Biochemist: Which surface of the target does this nanobody cover?

Structural biologist: The target is a bacterial ABM domain-containing protein. The nanobody covers strands rich in aromatic side chains, along with neighbouring helices and an acidic loop. All the structures and binding outcomes here are computed predictions, not measurements.

Biochemist: The target sequence is: MSKVLFTIQYEIKPANRNDYLNVIKELKNLLSLDGIESYNVFEVKGKENHFYEVYKFASEEAYEAFDDDQNERINILINKLNDMTLGTKYTTLYELQIP

The starting nanobody is: EVKLVESGGGLVQPGGSLRLSCAASGFTFRRYVMAWYRQTPGKQRDLVADIAMKGRTNYGDSVKGRFTISRDNTKNTVYLQMNSLKPEDTAVYYCTAREPNPLNSDPSDWSWGQGTQVTVSS

Predicted structure:
């Protein structure tokens, strides 16, 4: 089955770096209990404080069925991220099936 | 067929509030980036706010802290709560929808509503 990546890329202000890292650490722990295959955060080499969050889904069906989580703690963490992130861009990628 | 219908515009005094709604159909709503843009005569459409999966949001500098975008995936509707309105916020407000695809970055290729007028004046 084709996997799906949903990515979120942005910049943060240097002053927010420590708070940001604490937020994504807790968010990653909570998301690891959801129905996603993985959630990982990457920093752009050579561009400090520029990040990619990557959600990986096992299939397109899993991606399309992934409901917004009504978990109050996750919602609080996402609101904190929205306050810290600048220039946010979104990308969905579908795994190419190569014979 | 993608369909976007805005409502909630009107005339309001400075310092007032309005809530815009955009009802959507014809696509998998919860996976699209929904956004509000605004346009004054003779100018390009400017981003007001967008919202994506997991409630991720982005705001134009002039509205951050005053406007709030939200979505209800069960009603296929996106909202814009506009507080502390200023005369500079007077514009036609457009709802738009796009897939989260970096190759589809040209606004002329997005789905657009008809727009709703917001007028802020004494």
């Amino acid at each position: 089955m084709s996997k799906v990546l949903f990515t979120i890329q942005y910049e943060i202000k240097p002053a927010n770096r420590n708070d940001y890292l604490n937020v994504i650490k807790e968010l990653k722990n909570l998301l690891s209990l959801d129905g996603i295959e993985s959630y990982n955060v990457f920093e752009v080499k050579g561009k400090e404080n520029h990040f990619y969050e990557v959600y990986k889904f096992a299939s397109e069906e899993a991606y399309e069925a992934f409901d917004d989580d009504q978990n109050e703690r996750i919602n609080i963490l996402i609101n904190k991220l929205n306050d810290m992130t600048l220039g946010t861009k979104y990308t969905t990628l579908y795994e190419l099936q190569i014979p | 067929e993608v369909k976007l219908v805005e409502s909630g515009g009107g005339l309001v005094q400075p310092g007032g509030s309005l809530r815009l709604s955009c009802a959507a159909s014809g696509f998998t709503f919860r996976r699209y980036v929904m956004a509000w843009y605004r346009q004054t005569p003779g100018k390009q459409r400017d981003l007001v706010a967008d919202i994506a999966m997991k409630g991720r949001t982005n705001y134009g500098d002039s509205v951050k802290g005053r406007f709030t975008i939200s979505r209800d995936n069960t009603k296929n509707t996106v909202y814009l709560q506009m507080n502390s309105l200023k005369p500079e916020d007077t514009a036609v407000y457009y709802c738009t929808a796009r897939e989260p695809n970096p190759l589809n970055s040209d606004p002329s290729d997005w789905s657009w509503g008809q727009g709703t007028q917001v007028t802020v004046s004494s």

Numbering runs sequentially along each chain, and mutations are always in the binder. In round one, does P100F enhance binding?

Structural biologist: No, it greatly reduces predicted binding. In CDR3, P100 rests against target F6, Y90 and T91 and forms a backbone hydrogen bond with T92. The variant has no reliable placement, perhaps because this spot needs proline's compact, rigid ring.

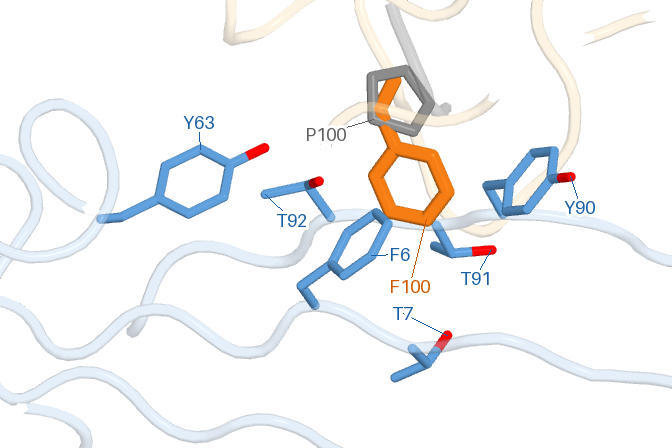
P100F overlaid on the earlier pose near target F6, Y90 and T92, with the old side chain gray, the new one orange and target residues blue. Throughout, dashed lines are the polar contacts of just the one model drawn; the text counts only contacts that most of the models share.

Biochemist: Gain, loss or no change from T57Y in round two?

Structural biologist: A large predicted loss. The backbone of T57, in CDR2, hydrogen-bonds to N82 on a target helix. Tyrosine may be too bulky there, though its pose is too uncertain to tell.

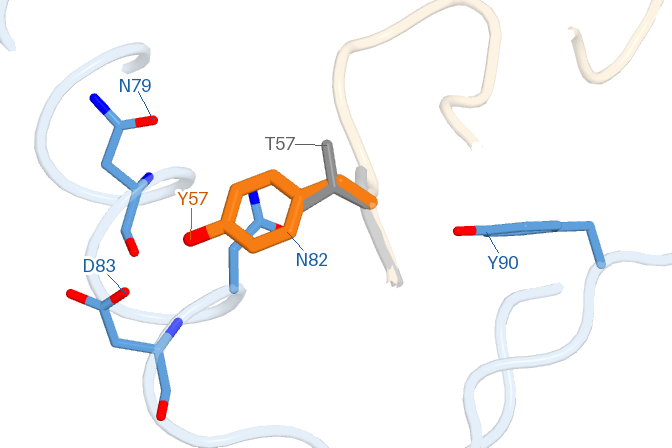
T57Y overlaid on the earlier pose, beside target N79, N82 and D83.

Biochemist: If A52Y+P100Y were made in round three, would binding suffer?

Structural biologist: Yes, predicted binding suffers badly. Binder A52, in CDR2, and P100 both lie against target Y90, and enlarging them leaves no trustworthy pose. Crowding is plausible, but I can't apportion the blame.

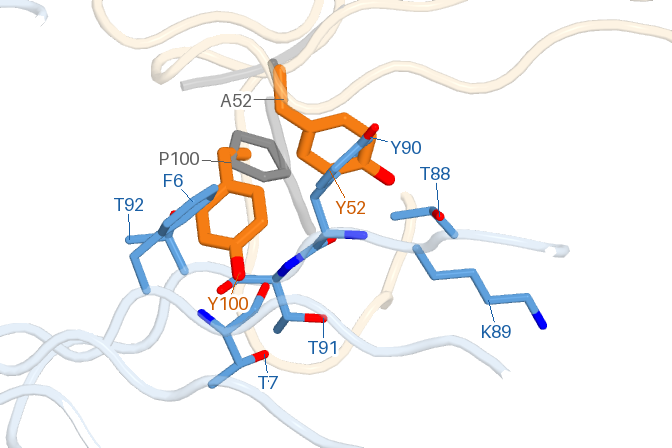
A52Y+P100Y overlaid on the earlier pose, near target F6, Y90 and T91.

Biochemist: Round four is K54R. Stronger or weaker?

Structural biologist: Much weaker, as modelled. K54 in CDR2 lies against target Y55, F66 and I78. Arginine yields no dependable pose; its broad, charged tip probably suits that largely hydrophobic patch poorly.

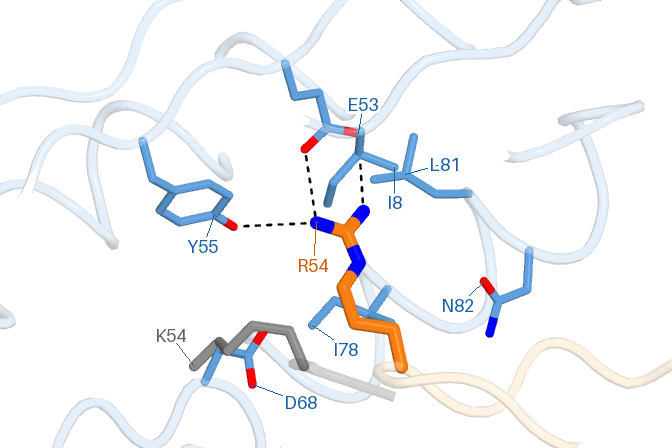
K54R with target Y55, D68 and I78.

Biochemist: Compared with the starting design, does K54F improve binding in round five?

Structural biologist: Yes, predicted binding improves, making this the current lead. Phenylalanine keeps target Y55 and F66, trades I78 for F6, I36 and D68, and hydrogen-bonds to D68 through its backbone. Binder N101 gains a backbone bond with target Y90, while binder R30 loses its bond to target E64. An uncharged ring likely fits these aromatic neighbours better than lysine or arginine.

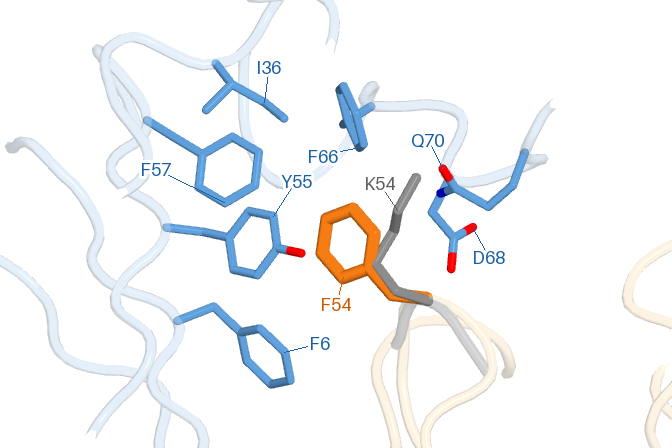
K54F among target F6, I36, Y55, F66 and D68.

Biochemist: Would you expect R56I, in round six, to loosen the hold?

Structural biologist: Yes, the predicted hold loosens sharply. R56 in CDR2 stretches across target I8, I78, L81 and Y90 and forms a salt bridge with E53. Isoleucine retains only I8 and Y90, and the bond from binder N101 disappears. It seems too short and nonpolar to span this site.

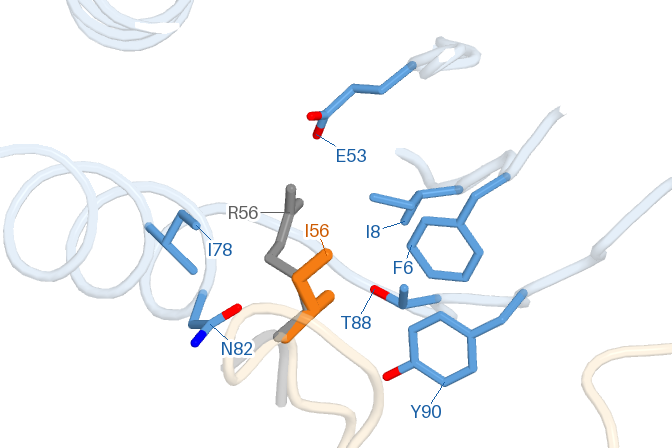
R56I with target I8, E53, I78 and Y90.

Biochemist: Does T28N+R31K enhance binding in round seven?

Structural biologist: Yes, it enhances predicted binding, and both CDR1 mutations join K54F in the current lead. Where T28 only grazes target E64, N28 hydrogen-bonds to its side chain and backbone. K31 preserves arginine's bonds to the backbone of target Y63 and F66 and adds contact with E64. Binder R30 also gains a salt bridge with target D68. This round can't credit either mutation alone.

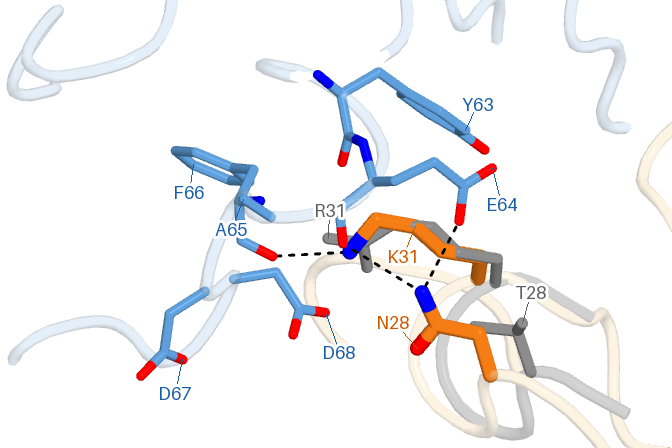
T28N+R31K beside target Y63, E64 and F66.

Biochemist: Round eight: gain, loss or no change from F54K?

Structural biologist: A large computed loss. Restoring lysine removes the ring that sits against target F6, Y55 and F66, and no reliable pose remains. The CDR1 mutations apparently can't substitute for that packing.

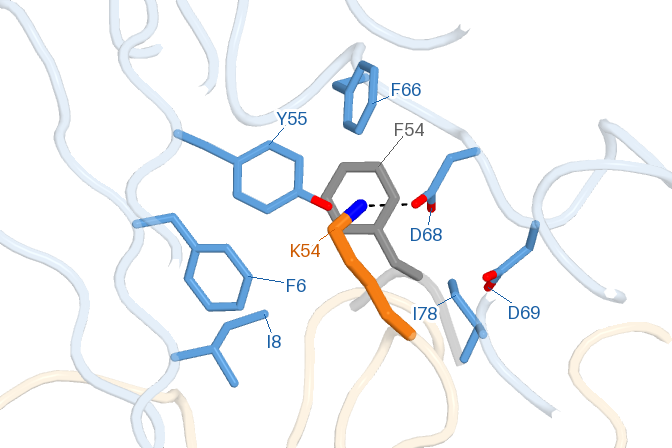
F54K with target F6, Y55, F66 and D68.

Biochemist: Would binding suffer with R56Y in round nine?

Structural biologist: No, it is predicted to hold steady, so the current lead keeps arginine. Tyrosine replaces the salt bridge with hydrogen bonds to target E53 and Y55, and contacts F6, I8, I78 and Y90. Considering isoleucine too, I infer that reach and a polar tip matter more than charge.

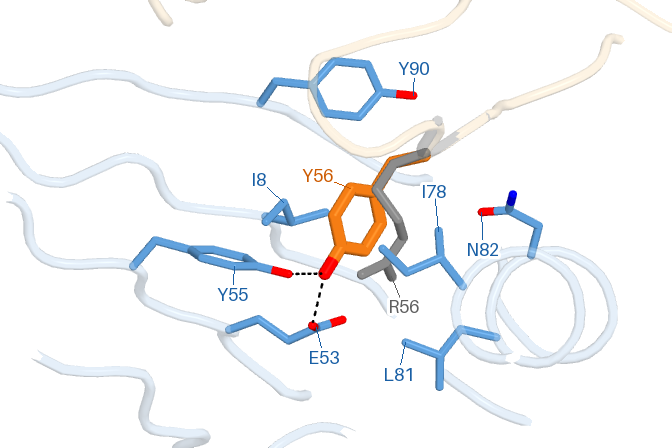
R56Y among target I8, E53, Y55 and Y90.

Biochemist: Stronger or weaker with M53I in round ten?

Structural biologist: Weaker, by prediction. M53 in CDR2 touches target F6 and Y63. Isoleucine keeps F6 but exchanges Y63 for D68. Methionine's longer, flexible chain may settle between the rings more easily.

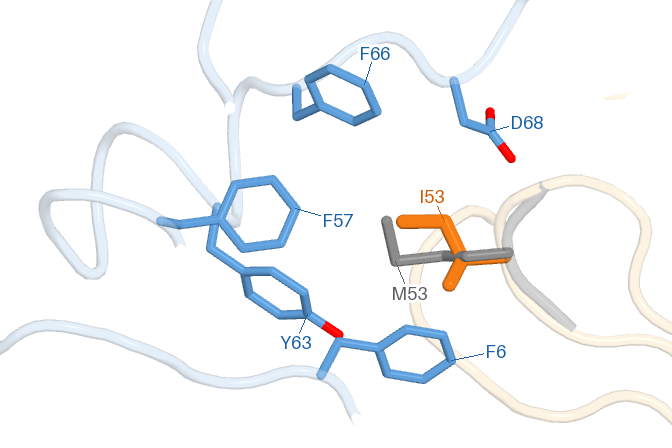
M53I near target F6, Y63 and D68.

Biochemist: Against the current lead, does N28G improve binding in round eleven?

Structural biologist: No, predicted binding declines. Glycine gives up the hydrogen bonds to target E64, and binder R30 loses a salt bridge with target D69. That supports a contribution from asparagine itself, although glycine may also loosen the loop.

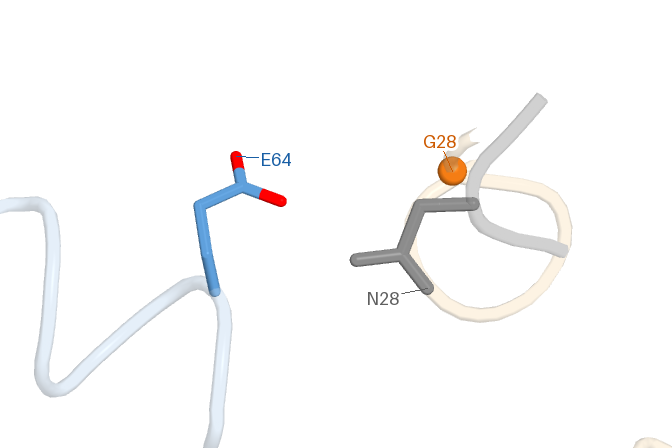
N28G beside target E64.

Biochemist: Would N58Y loosen the hold in round twelve?

Structural biologist: No, the modelled hold is about unchanged, and the mutation isn't kept. N58 in CDR2 touches target T88 and hydrogen-bonds to its backbone, whereas tyrosine finds no lasting contact. Those interactions therefore look dispensable.

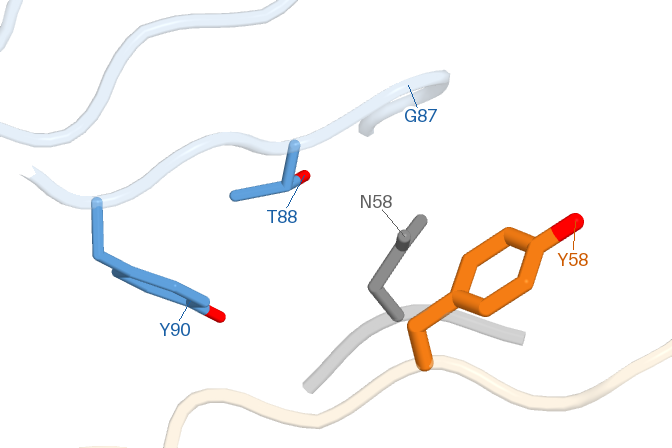
N58Y near target G87, T88 and Y90.

Biochemist: Does G55V enhance binding in round thirteen?

Structural biologist: No, it reduces predicted binding. This CDR2 position keeps its backbone bond to target N82, but binder F54 loses target Q70, and binder R71 loses a salt bridge with target D68. Valine's branching near the backbone may strain the loop.

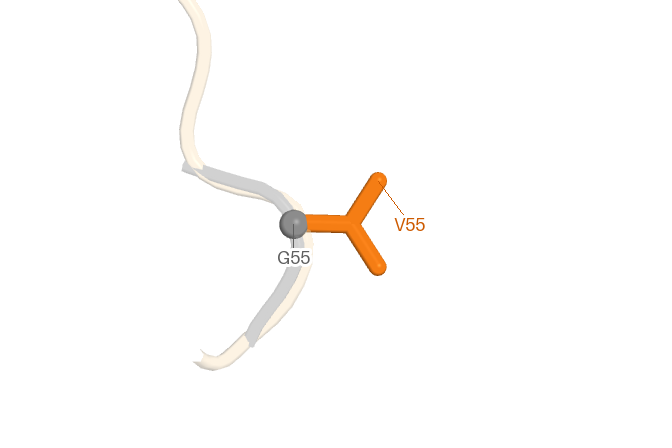
G55V, with no target residue close enough to be drawn.

Biochemist: Gain, loss or no change from A52F+F54R in round fourteen?

Structural biologist: A heavy predicted loss, with no credible pose. The pair adds bulk where alanine meets target Y90 and puts charge where phenylalanine meets target F6, Y55 and F66. Either could be responsible.

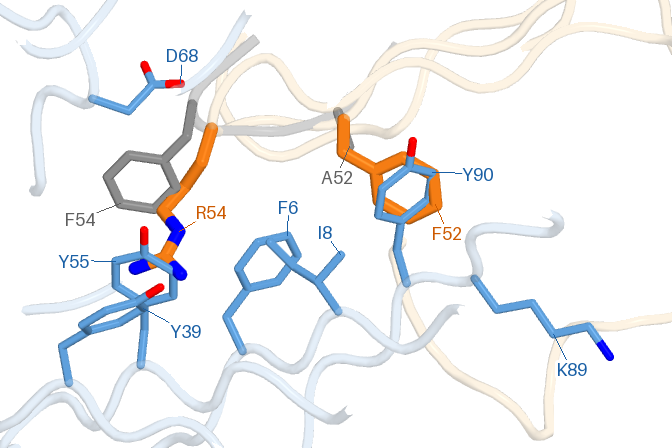
A52F+F54R overlaid on the earlier pose, near target F6, Y55, D68 and Y90.

Biochemist: If V33I were made in round fifteen, would binding suffer?

Structural biologist: No, it is expected to hold steady, and valine stays. Both side chains lean on target Y90 from CDR1, so the extra carbon finds no new partner. A few contacts elsewhere lapse, including the bond from binder D50 to target Y90, at no evident cost.

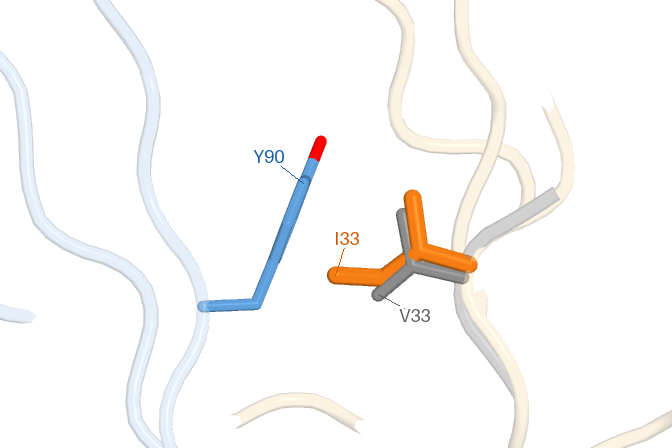
V33I beside target Y90.

Biochemist: Round sixteen is G55E. Stronger or weaker?

Structural biologist: Neither; the predictions are about equal, so glycine stays. The backbone bond to target N82 survives, and binder M53 gains contact with target F57, although glutamate sits near the like charge of target D68. Glycine thus seems inessential, and valine's problem may be its shape.

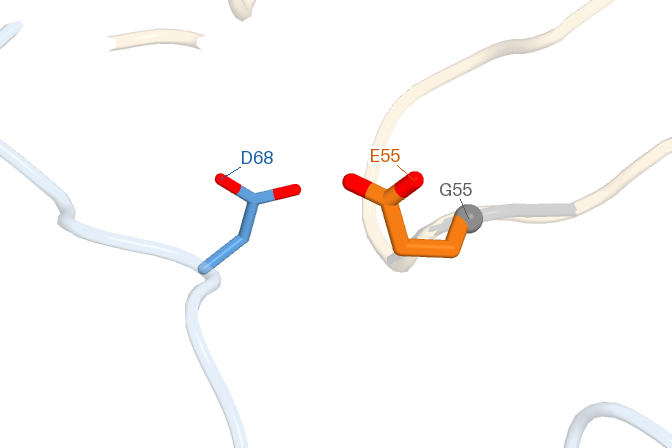
G55E near target D68.

Biochemist: Compared with the current lead, does N58S improve binding in round seventeen?

Structural biologist: Yes, predicted binding improves, and serine is kept. It loses asparagine's hydrogen bond to target T88 and only brushes T88 and Y90. Bonds from binder D50 to target Y90 and binder R56 to target N82 also disappear. The contacts don't explain this gain.

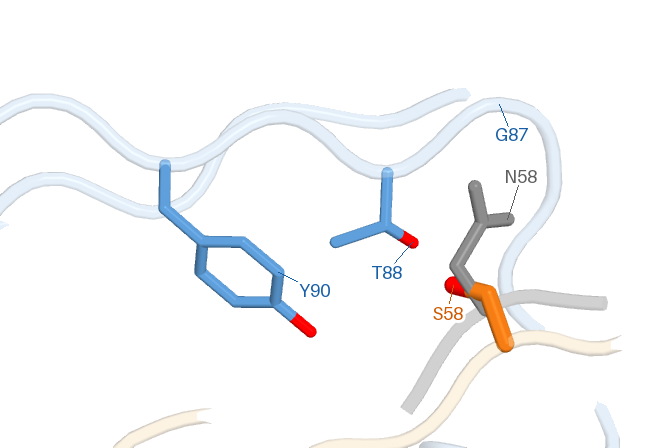
N58S near target G87, T88 and Y90.

Biochemist: Which design ranks best overall?

Structural biologist: The one carrying T28N+R31K+K54F+N58S. It is predicted to bind far better than the start, with a confidently modelled interface. Its sequence is: EVKLVESGGGLVQPGGSLRLSCAASGFNFRKYVMAWYRQTPGKQRDLVADIAMFGRTSYGDSVKGRFTISRDNTKNTVYLQMNSLKPEDTAVYYCTAREPNPLNSDPSDWSWGQGTQVTVSS

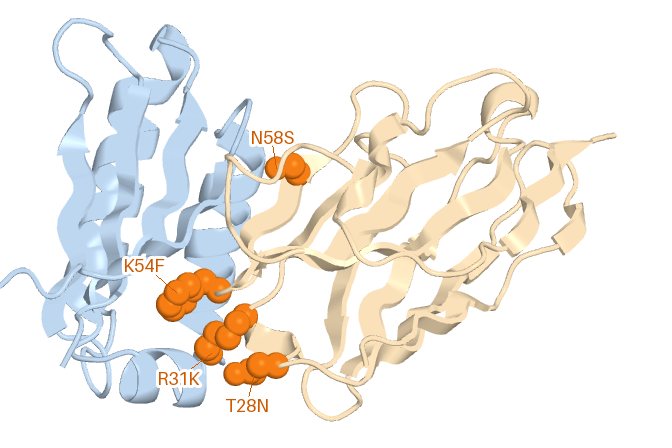
The final complex, with the target pale blue, the binder pale orange and side chains that differ from the start as orange spheres.

Biochemist: So what does this target want from a binder?

Structural biologist: The predictions favor an interface centred on CDR2: phenylalanine at 54 against target F6, Y55 and F66, flexible methionine at 53, and a long, polar-tipped arginine or tyrosine at 56 reaching target E53. In CDR1, they favor asparagine at 28 bonding to target E64, lysine at 31 bonding to the target backbone, and arginine at 30 facing the acidic loop. Around target Y90, they favor compact binder residues: alanine at 52, serine at 58 and proline at 100, with valine or isoleucine at 33.

They argue against a positive charge at binder position 54, glycine at 28, isoleucine at 53 or 56, valine at 55, and large rings at 57 or 100. Rings at 52 also look risky, though they appear only alongside other mutations.